The target is the EthD family reductase from Nitrososphaerota, and the binder is a 94-residue minibinder.

Target sequence: MIKLMYILKRREGMSREEFREYWLKNHAPIVLKMPKLRKYVVNVSSGDSEFDGVAELWFDTADDMNTALKSEEGRAVVKDAGNFVSKAYVLTVEEHSLL
Starting binder sequence: DDEADEAEQAEILARLKEALETPDEEALEDVLEEAAGVDAENNPDFYDAMGQVLRQAYRKSDGEDKEFVRFGMFAFANFMAANGLSVEVDFDDQ

Folding the sequences together gives this model.
Amino acid sequence: MIKLMYILKRREGMSREEFREYWLKNHAPIVLKMPKLRKYVVNVSSGDSEFDGVAELWFDTADDMNTALKSEEGRAVVKDAGNFVSKAYVLTVEEHSLL
Amino acid sequence: DDEADEAEQAEILARLKEALETPDEEALEDVLEEAAGVDAENNPDFYDAMGQVLRQAYRKSDGEDKEFVRFGMFAFANFMAANGLSVEVDFDDQ
Repeated sequence: MIKLMYILKRREGMSREEFREYWLKNHAPIVLKMPKLRKYVVNVSSGDSEFDGVAELWFDTADDMNTALKSEEGRAVVKDAGNFVSKAYVLTVEEHSLL
Repeated sequence: DDEADEAEQAEILARLKEALETPDEEALEDVLEEAAGVDAENNPDFYDAMGQVLRQAYRKSDGEDKEFVRFGMFAFANFMAANGLSVEVDFDDQ
């Protein structure tokens, strides 16, 4: 299992409340349509921070992740991200659960 | 051969530029897929150059072209992440 992480900053002029509402109500439903997506977690910053949120997406394999990102649904996710994200740091991670 | 690799990389950068200036989603995807075949460990400056091309195109674009370049910037970041590289994507117009 592989995890794709996006560390996000919101668009200029958007409040933290607006960022949270857009993400949960508008963007997340689009993300949930991606094929091969096993789990999706939205993390919104709980206070003042340089970063406004972290998206976590789980796939069974790197091939499954690439299939999802290249799909029509994955392209829709990317296009919609421009409506609420000003900056993203993107990486894949090897997850180690210690509890 | 370093000179042959540099010529190939320069050609990829030129094709990226063309795909962004005359928006063509298929051409953009083809360029990004070809670029992902370049060995990142031995060619770090190439990926930096691709990022610069995308960022310059984003700053110069307007309207629908800007949305297309934004799509390309995220697609680039996703391809790089799939190859084990962390990538920053910045949509700040300044």

Every structure here, and every verdict on binding, comes from computer prediction; nothing has been measured.

Problem 1: The starting design is the first baseline. On helix 2 of the binder, Glu26 makes no steady contact with the target. The swap is Glu26→Asp, which keeps the negative charge on a shorter side chain. What happens to predicted binding?

Solution: Computed binding stays about level, and the baseline is kept. Asp26 forms a salt bridge with target Arg75, and the neighboring binder residue Glu25 gains one with target Lys79. Binder Glu25 and Glu29 already pair with Arg75, so one more acid there may add little.

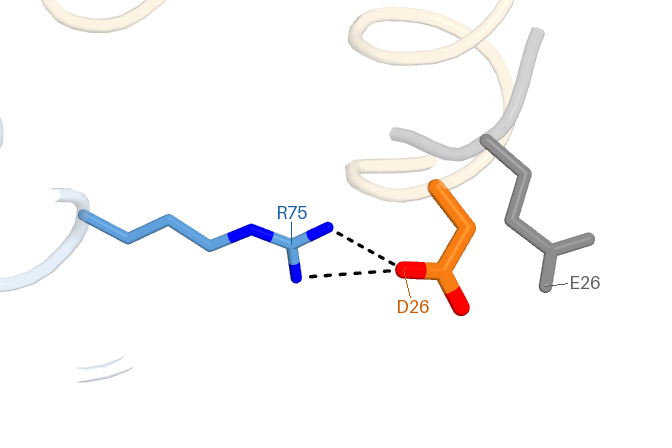
Close-up of Glu26→Asp near target Arg75, with the old side chain in gray, the new one in orange and the target's residues in blue. Only one of the repeated predictions is pictured each time, with dashes for its possible hydrogen bonds; some don't hold up in repeat predictions, and the text doesn't count them.

Problem 2: Binder Glu88 lies on the edge strand, where it packs against target Lys87 and Tyr89 and forms a salt bridge with Lys87. The swap is Glu88→Leu. Does a greasy side chain serve as well as a charged one here?

Solution: The complex is predicted to be about as stable as before, so the baseline stands. Leu88 still packs on Tyr89 but loses Lys87, salt bridge included. Contact with the aromatic ring may roughly make up for the lost charge pair.

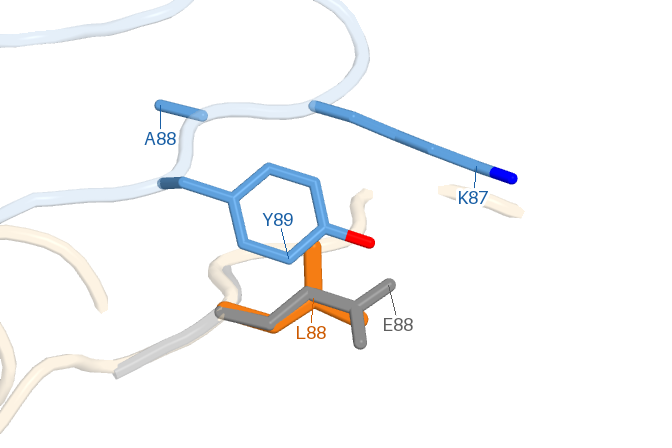
Close-up of Glu88→Leu beside target Lys87, Ala88 and Tyr89.

Problem 3: Ala75 sits on helix 4 of the binder, the helix that supplies much of the interface, yet it has no steady target contact. The swap is Ala75→Gln, which brings a longer, polar side chain. Is it favorable?

Solution: Yes: the swap is predicted to stabilize the complex, and Gln75 joins the baseline. Its side chain hydrogen-bonds to the backbone of target Leu69 and packs on target Val78. A likely reason is that glutamine is long enough to reach a polar partner that alanine could not engage.

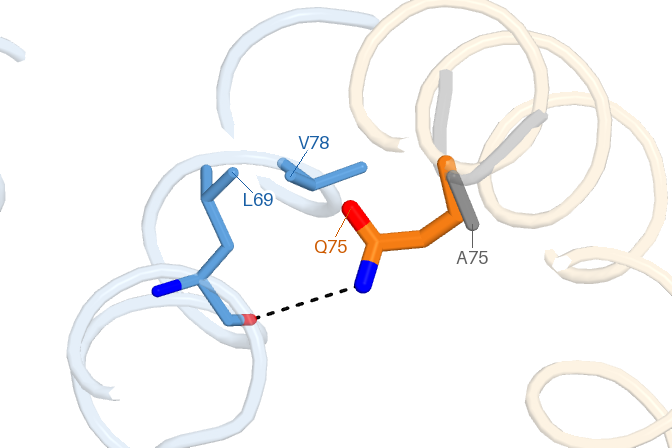
Close-up of Ala75→Gln with target Leu69 and Val78.

Problem 4: Binder Gln75 now hydrogen-bonds to the backbone of target Leu69 and packs on Val78. The swap is Gln75→Asn, the same chemical group on a side chain one carbon shorter. Does the length matter?

Solution: The complex is predicted to bind more weakly, so Gln75 stays. Asn75 still packs on Val78, but the hydrogen bond to Leu69 is gone. The shorter side chain probably falls short of that partner.

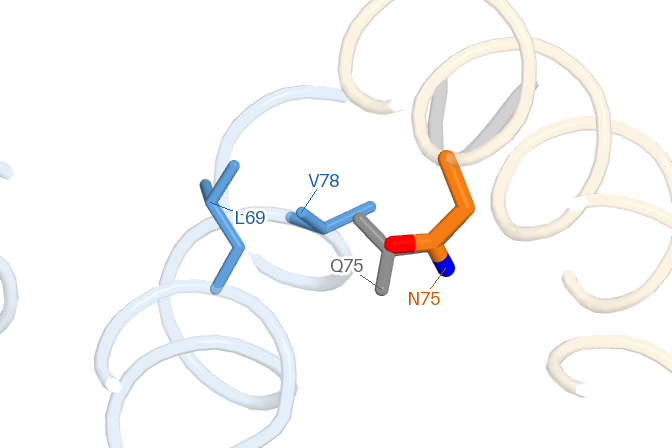
Close-up of Gln75→Asn with target Leu69 and Val78.

Problem 5: Two positions along helix 4, binder Ala77 packs its small side chain on target Val90. The swap is Ala77→Glu. Target Lys87 is nearby, so a charged residue might find a partner. What is the net effect?

Solution: This swap is computed to be highly unfavorable, and Ala77 is kept. Glu77 does form a salt bridge with Lys87, and binder Glu67 gains one with target Arg11. In exchange, binder Phe74 loses Tyr6, Gln75 loses its hydrogen bond to Leu69, and Phe79 loses Lys70. The larger, charged side chain probably disturbs the packing around it, at a cost the new salt bridges don't repay.

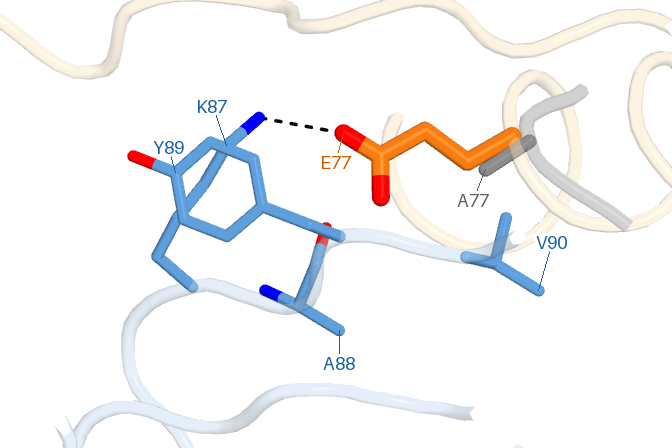
Close-up of Ala77→Glu with target Lys87, Ala88, Tyr89 and Val90.

Problem 6: Binder Asn78, also on helix 4, hydrogen-bonds to target Tyr6 and packs on Tyr6 and Leu69. The swap is Asn78→Ile, similar in bulk but unable to hydrogen-bond through its side chain. Can packing alone hold this spot?

Solution: Computed binding goes down sharply, and Asn78 remains. The prediction no longer places the binder reliably, so there are no new contacts to interpret. The result fits a need for a polar side chain facing Tyr6, though that is an inference.

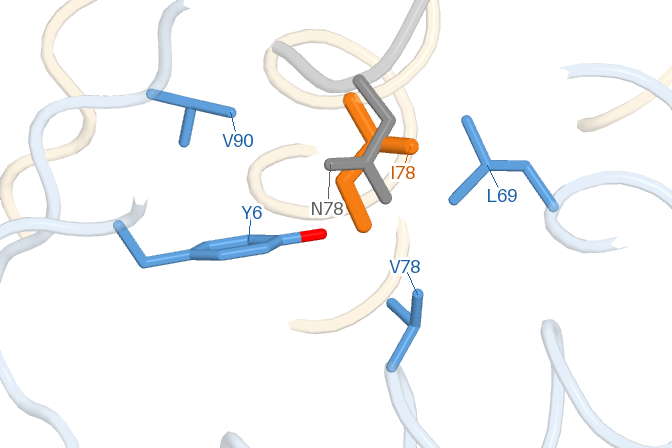
Close-up of Asn78→Ile with target Tyr6, Leu69, Val78 and Val90.

Problem 7: Two swaps come together: Asn78→Val on helix 4 and Phe91→Glu in the loop near the binder's C-terminus. Asn78 has the Tyr6 and Leu69 contacts just described. Phe91 packs on target Ser86 and pairs with it backbone to backbone. How does the pair fare?

Solution: The double swap is predicted to destabilize the complex badly, and neither change is carried forward. Again the binder has no dependable placement, so the contacts can't explain the loss. Valine, like isoleucine, cannot replace asparagine's side-chain hydrogen bond, but the share owed to Glu91 is unknown.

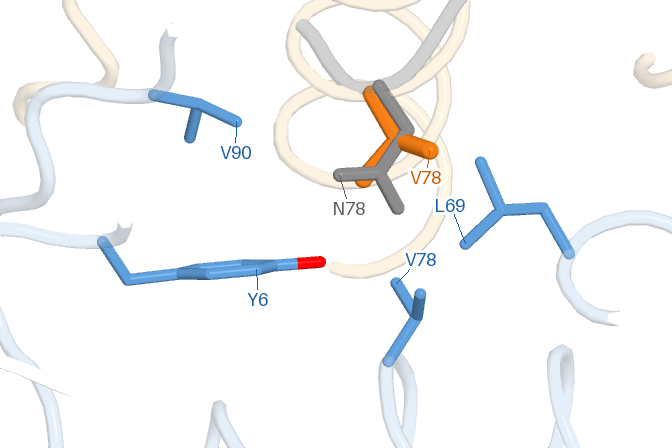
Close-up of Asn78→Val with target Tyr6, Leu69, Val78 and Val90.

Problem 8: On helix 2, binder Glu29 packs on target Arg75 and forms a salt bridge with it. The swap is Glu29→Leu, which gives up the charge. Is that a good trade?

Solution: The swap is predicted to make binding much tighter, and Leu29 enters the baseline. It still packs on Arg75, without the salt bridge, while binder Ala77 loses its contact with Val90. Since Glu25 continues to pair with Arg75, a nonpolar neighbor may be worth more here than another acid, but the listed contacts don't fully account for so large a gain.

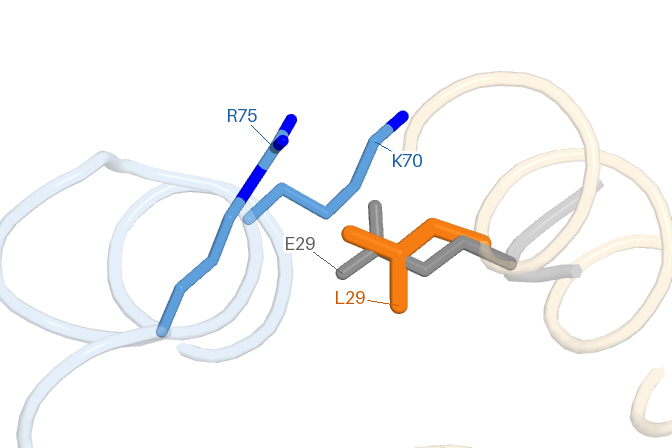
Close-up of Glu29→Leu with target Lys70 and Arg75.

Problem 9: Binder Lys17 is on helix 1 and has no steady contact with the target. The swap is Lys17→Ile, from charged to greasy. Does it register at the interface?

Solution: Predicted binding is essentially unchanged, and Lys17 stays. Ile17 makes no steady target contact either, which is a simple enough reason for the flat result.

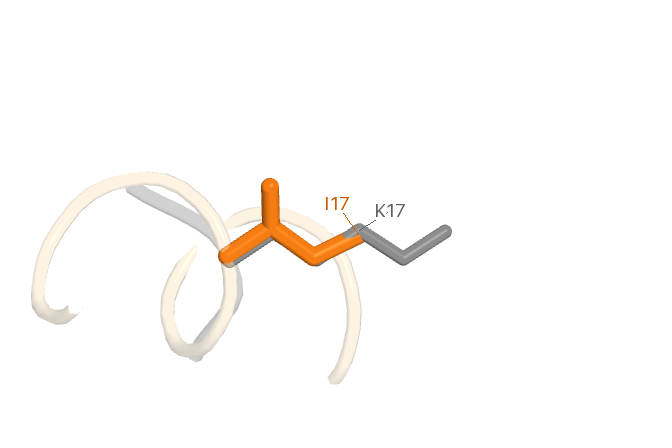
Close-up of Lys17→Ile, with no target residue close enough to be drawn.

Problem 10: Binder Ser86 lies in the loop leading into the edge strand, only grazing target Val90 and Leu91. The swap is Ser86→Thr, which adds a methyl group. Does the extra bulk help?

Solution: There is no clear change in computed binding, and Ser86 is retained. Thr86 packs on Leu91; elsewhere, binder Leu29 gains contact with Lys70 and Phe91 with Val85. These additions look modest, and the prediction gives them no visible credit.

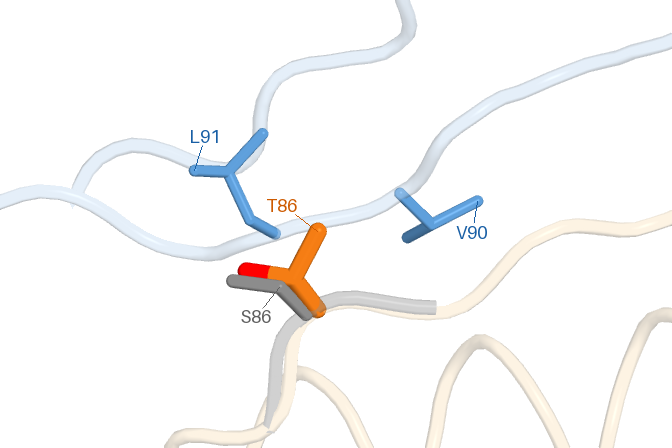
Close-up of Ser86→Thr with target Val90 and Leu91.

Problem 11: Binder Glu33, toward the end of helix 2, forms a salt bridge with target Lys70. The swap is Glu33→Asp, the same charge on a shorter side chain. Is the difference felt?

Solution: The complex is predicted to hold about equally well, so the baseline keeps Glu33. Asp33 preserves the salt bridge with Lys70 and packs on it too. With the charge pairing intact, a level result is unsurprising.

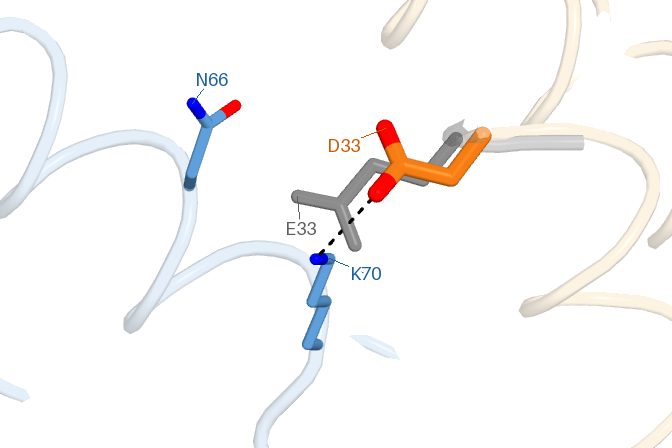
Close-up of Glu33→Asp with target Asn66 and Lys70.

Problem 12: Two aromatic residues on helix 4 change at once: Phe71→Glu and Phe74→Trp. Binder Phe71 packs on target Arg75, Val78 and Lys79; Phe74 packs on Tyr6, Val78, Ala81 and Ala88. Can this patch absorb both?

Solution: Computed binding drops steeply, and both phenylalanines stay. Glu71 keeps Val78 and Lys79 but loses Arg75. Trp74 keeps all the old contacts and adds Val85, while Gln75 loses Val78 and Asn78 no longer packs on Tyr6. A charge replacing an aromatic ring, or a bulkier ring in a filled space, could each do harm; this trial can't separate them.

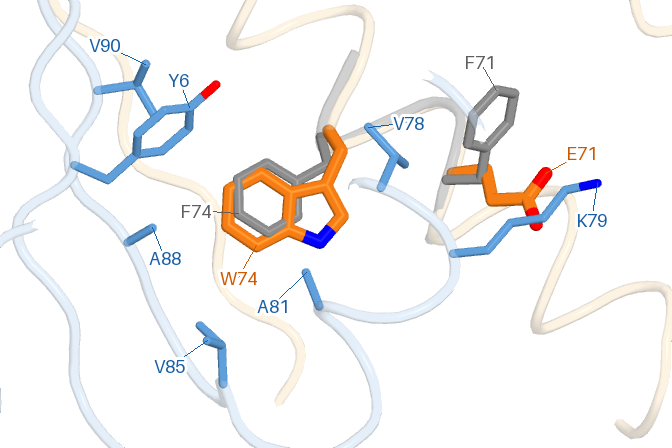
Close-up of Phe71→Glu and Phe74→Trp with target Tyr6, Val78, Lys79, Ala81, Val85, Ala88 and Val90.

Problem 13: Another pair: Glu25→Lys on helix 2 and Ala82→Met on helix 4. Binder Glu25 packs on target Arg75 and forms salt bridges with Arg75 and Lys79. Ala82 lightly brushes Ala62, Met65, Asn66 and Thr92. What does the combination do?

Solution: It is computed to be strongly unfavorable, and both original residues are kept. Lys25 hydrogen-bonds to the backbone of target Lys70 and pairs with target Glu72, but now sits near the like charge of Arg75. Met82 packs on Met65. Reversing the charge beside Arg75 is a plausible cause, although Met82 may contribute.

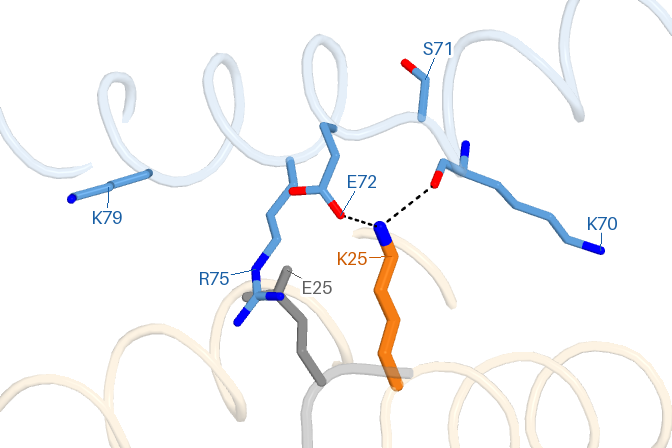
Close-up of Glu25→Lys with target Lys70, Ser71, Glu72, Arg75 and Lys79.

Problem 14: The swaps are Glu26→Asp on helix 2 and Phe91→Leu in the C-terminal loop. In the current baseline, binder Glu26 forms a salt bridge with target Arg75, while Phe91 packs on Ser86 and pairs with its backbone. Does the pair improve matters?

Solution: The pair is predicted to bind more tightly, and both swaps join the baseline. Asp26 keeps the Arg75 salt bridge. Leu91 keeps its Ser86 contacts and also packs on Ala81 and Val85; binder Asp30 gains a salt bridge with Lys70. Because Glu26→Asp alone was level in the starting design, Leu91 is the likelier source of the gain, but that earlier background was different.

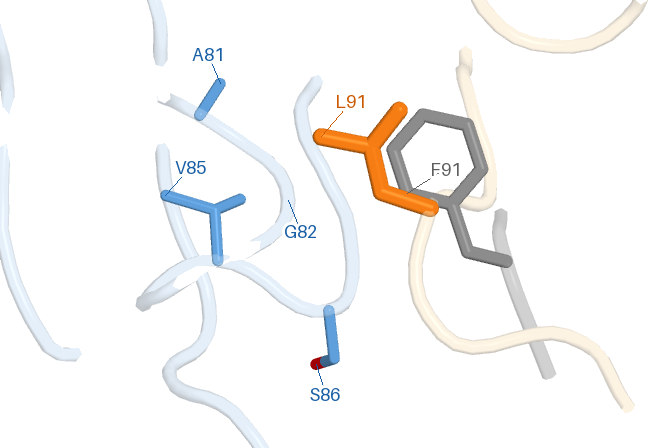
Close-up of Phe91→Leu with target Ala81, Gly82, Val85 and Ser86.

Problem 15: Binder Glu33 still forms its salt bridge with target Lys70. The swap this time is Glu33→Leu, removing the charge altogether. Is the salt bridge essential?

Solution: Apparently not: predicted binding is about the same, and the baseline keeps Glu33. Leu33 packs on target Asn66, and binder Phe79 gains contact with Leu69. That new packing may offset the lost charge pair.

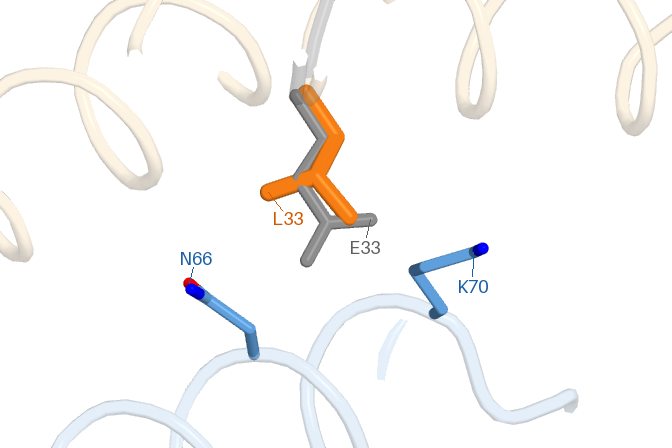
Close-up of Glu33→Leu with target Asn66 and Lys70.

Problem 16: The same position changes again, with Glu33→Arg. The residue being replaced pairs with target Lys70, and the newcomer carries the opposite charge. What follows?

Solution: The swap is predicted to weaken binding, and Glu33 stays. Arg33 packs on Asn66 but lies close to the like charge of Lys70, and binder Phe79 loses Asn66. Repulsion is the likely problem, since both an acid and a neutral leucine were tolerated here.

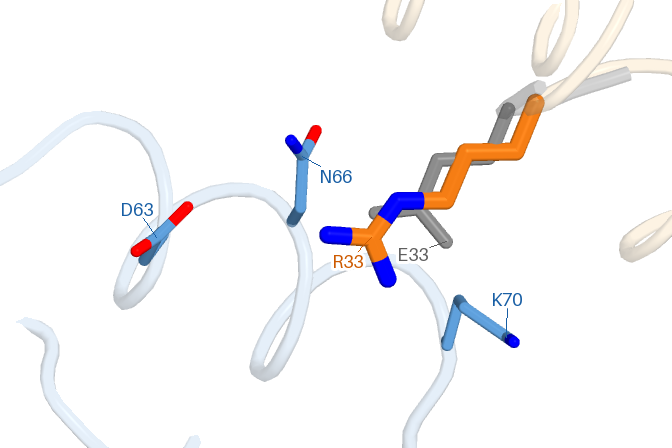
Close-up of Glu33→Arg with target Asp63, Asn66 and Lys70.

Problem 17: In the C-terminal loop, binder Asp92 forms a salt bridge with target Arg11 and packs on Ser86. The swap is Asp92→Asn, nearly the same size but uncharged. How much does the charge count?

Solution: Little, by this prediction: the computed result is level, and Asp92 remains. Asn92 only skims Ser86 and has lost Arg11, while Glu25 gains packing on Arg75. The salt bridge at this end of the binder seems to add little.

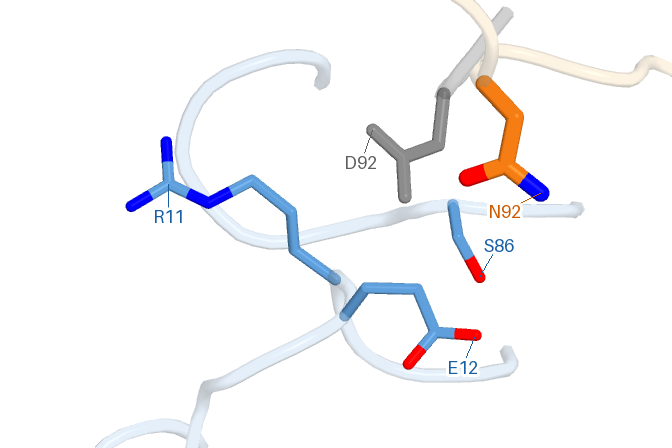
Close-up of Asp92→Asn with target Arg11, Glu12 and Ser86.

Problem 18: Binder Glu25, on helix 2, forms salt bridges with target Arg75 and Lys79. The swap is Glu25→Asn, made alone, which leaves a polar side chain without charge. Will polarity suffice?

Solution: The complex is predicted to be far less stable, and Glu25 is kept. Asn25 has only a slight touch on Arg75, with both salt bridges gone. A negative charge facing these two positive residues therefore appears important.

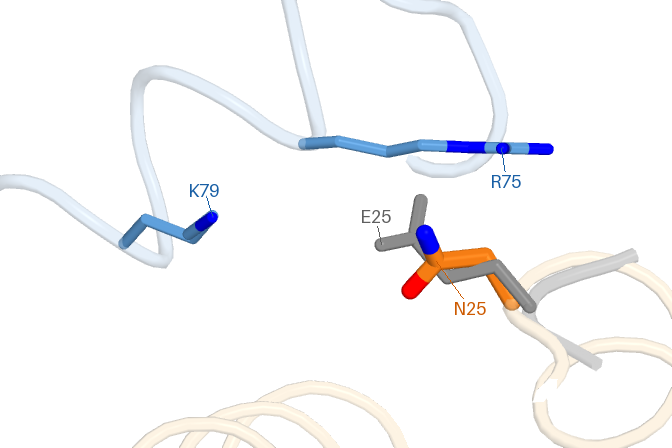
Close-up of Glu25→Asn with target Arg75 and Lys79.

Problem 19: Two small swaps come together away from the interface: Ala36→Ser on helix 2 and Gly51→Ala on helix 3. Neither original residue has a steady target contact. Does the complex notice?

Solution: Computed binding is not noticeably altered, and the baseline stands. Ser36 and Ala51 touch nothing steadily. Some contacts shift elsewhere, with binder Ala77 regaining Val90 and Asp30 losing Lys70, but they amount to no clear net effect.

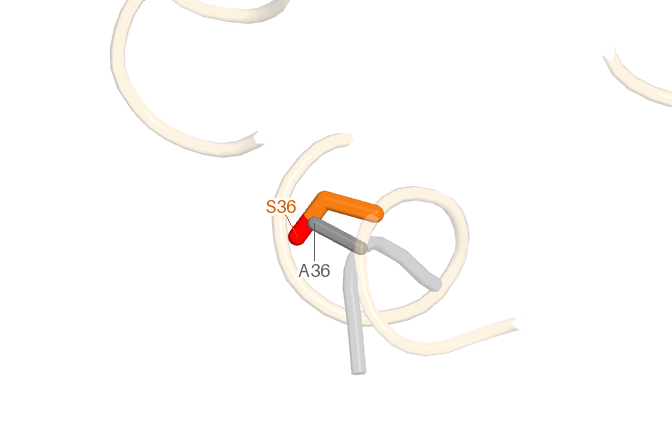
Close-up of Ala36→Ser, with no target residue close enough to be drawn.

The overall best is the design reached in Problem 14. It carries Asp26, Leu29, Gln75 and Leu91, and is predicted to bind far more tightly than the starting design.

Final binder sequence: DDEADEAEQAEILARLKEALETPDEDALLDVLEEAAGVDAENNPDFYDAMGQVLRQAYRKSDGEDKEFVRFGMFQFANFMAANGLSVEVDLDDQ

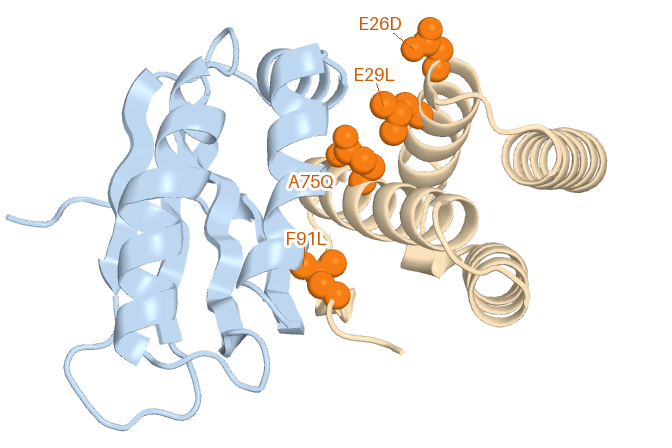
The whole final complex, with the target in pale blue, the binder in pale orange, and the side chains that differ from the start as orange spheres.

What does this target want from a binder? The predictions favor an acid at binder position 25, facing target Arg75 and Lys79; losing that charge alone is costly. Nearby, they favor leucine over glutamate at 29, so not every residue beside Arg75 should be charged. At 33, glutamate, aspartate and leucine score alike, while arginine near Lys70 is best avoided.

On helix 4, the predictions favor glutamine at 75, long enough to reach the backbone of Leu69, a small alanine at 77, and asparagine at 78 to hydrogen-bond with Tyr6. Phenylalanines at 71 and 74 look worth keeping, though they were only changed together. In the C-terminal loop, leucine at 91 probably helps, with the caution that it arrived alongside Asp26.

Positions 86, 88 and 92 tolerated the single swaps tried, as did 17, which lies away from the interface. The broader lesson is that a new salt bridge is no guarantee of a gain: it has to come without disturbing the packing and hydrogen bonds already in place.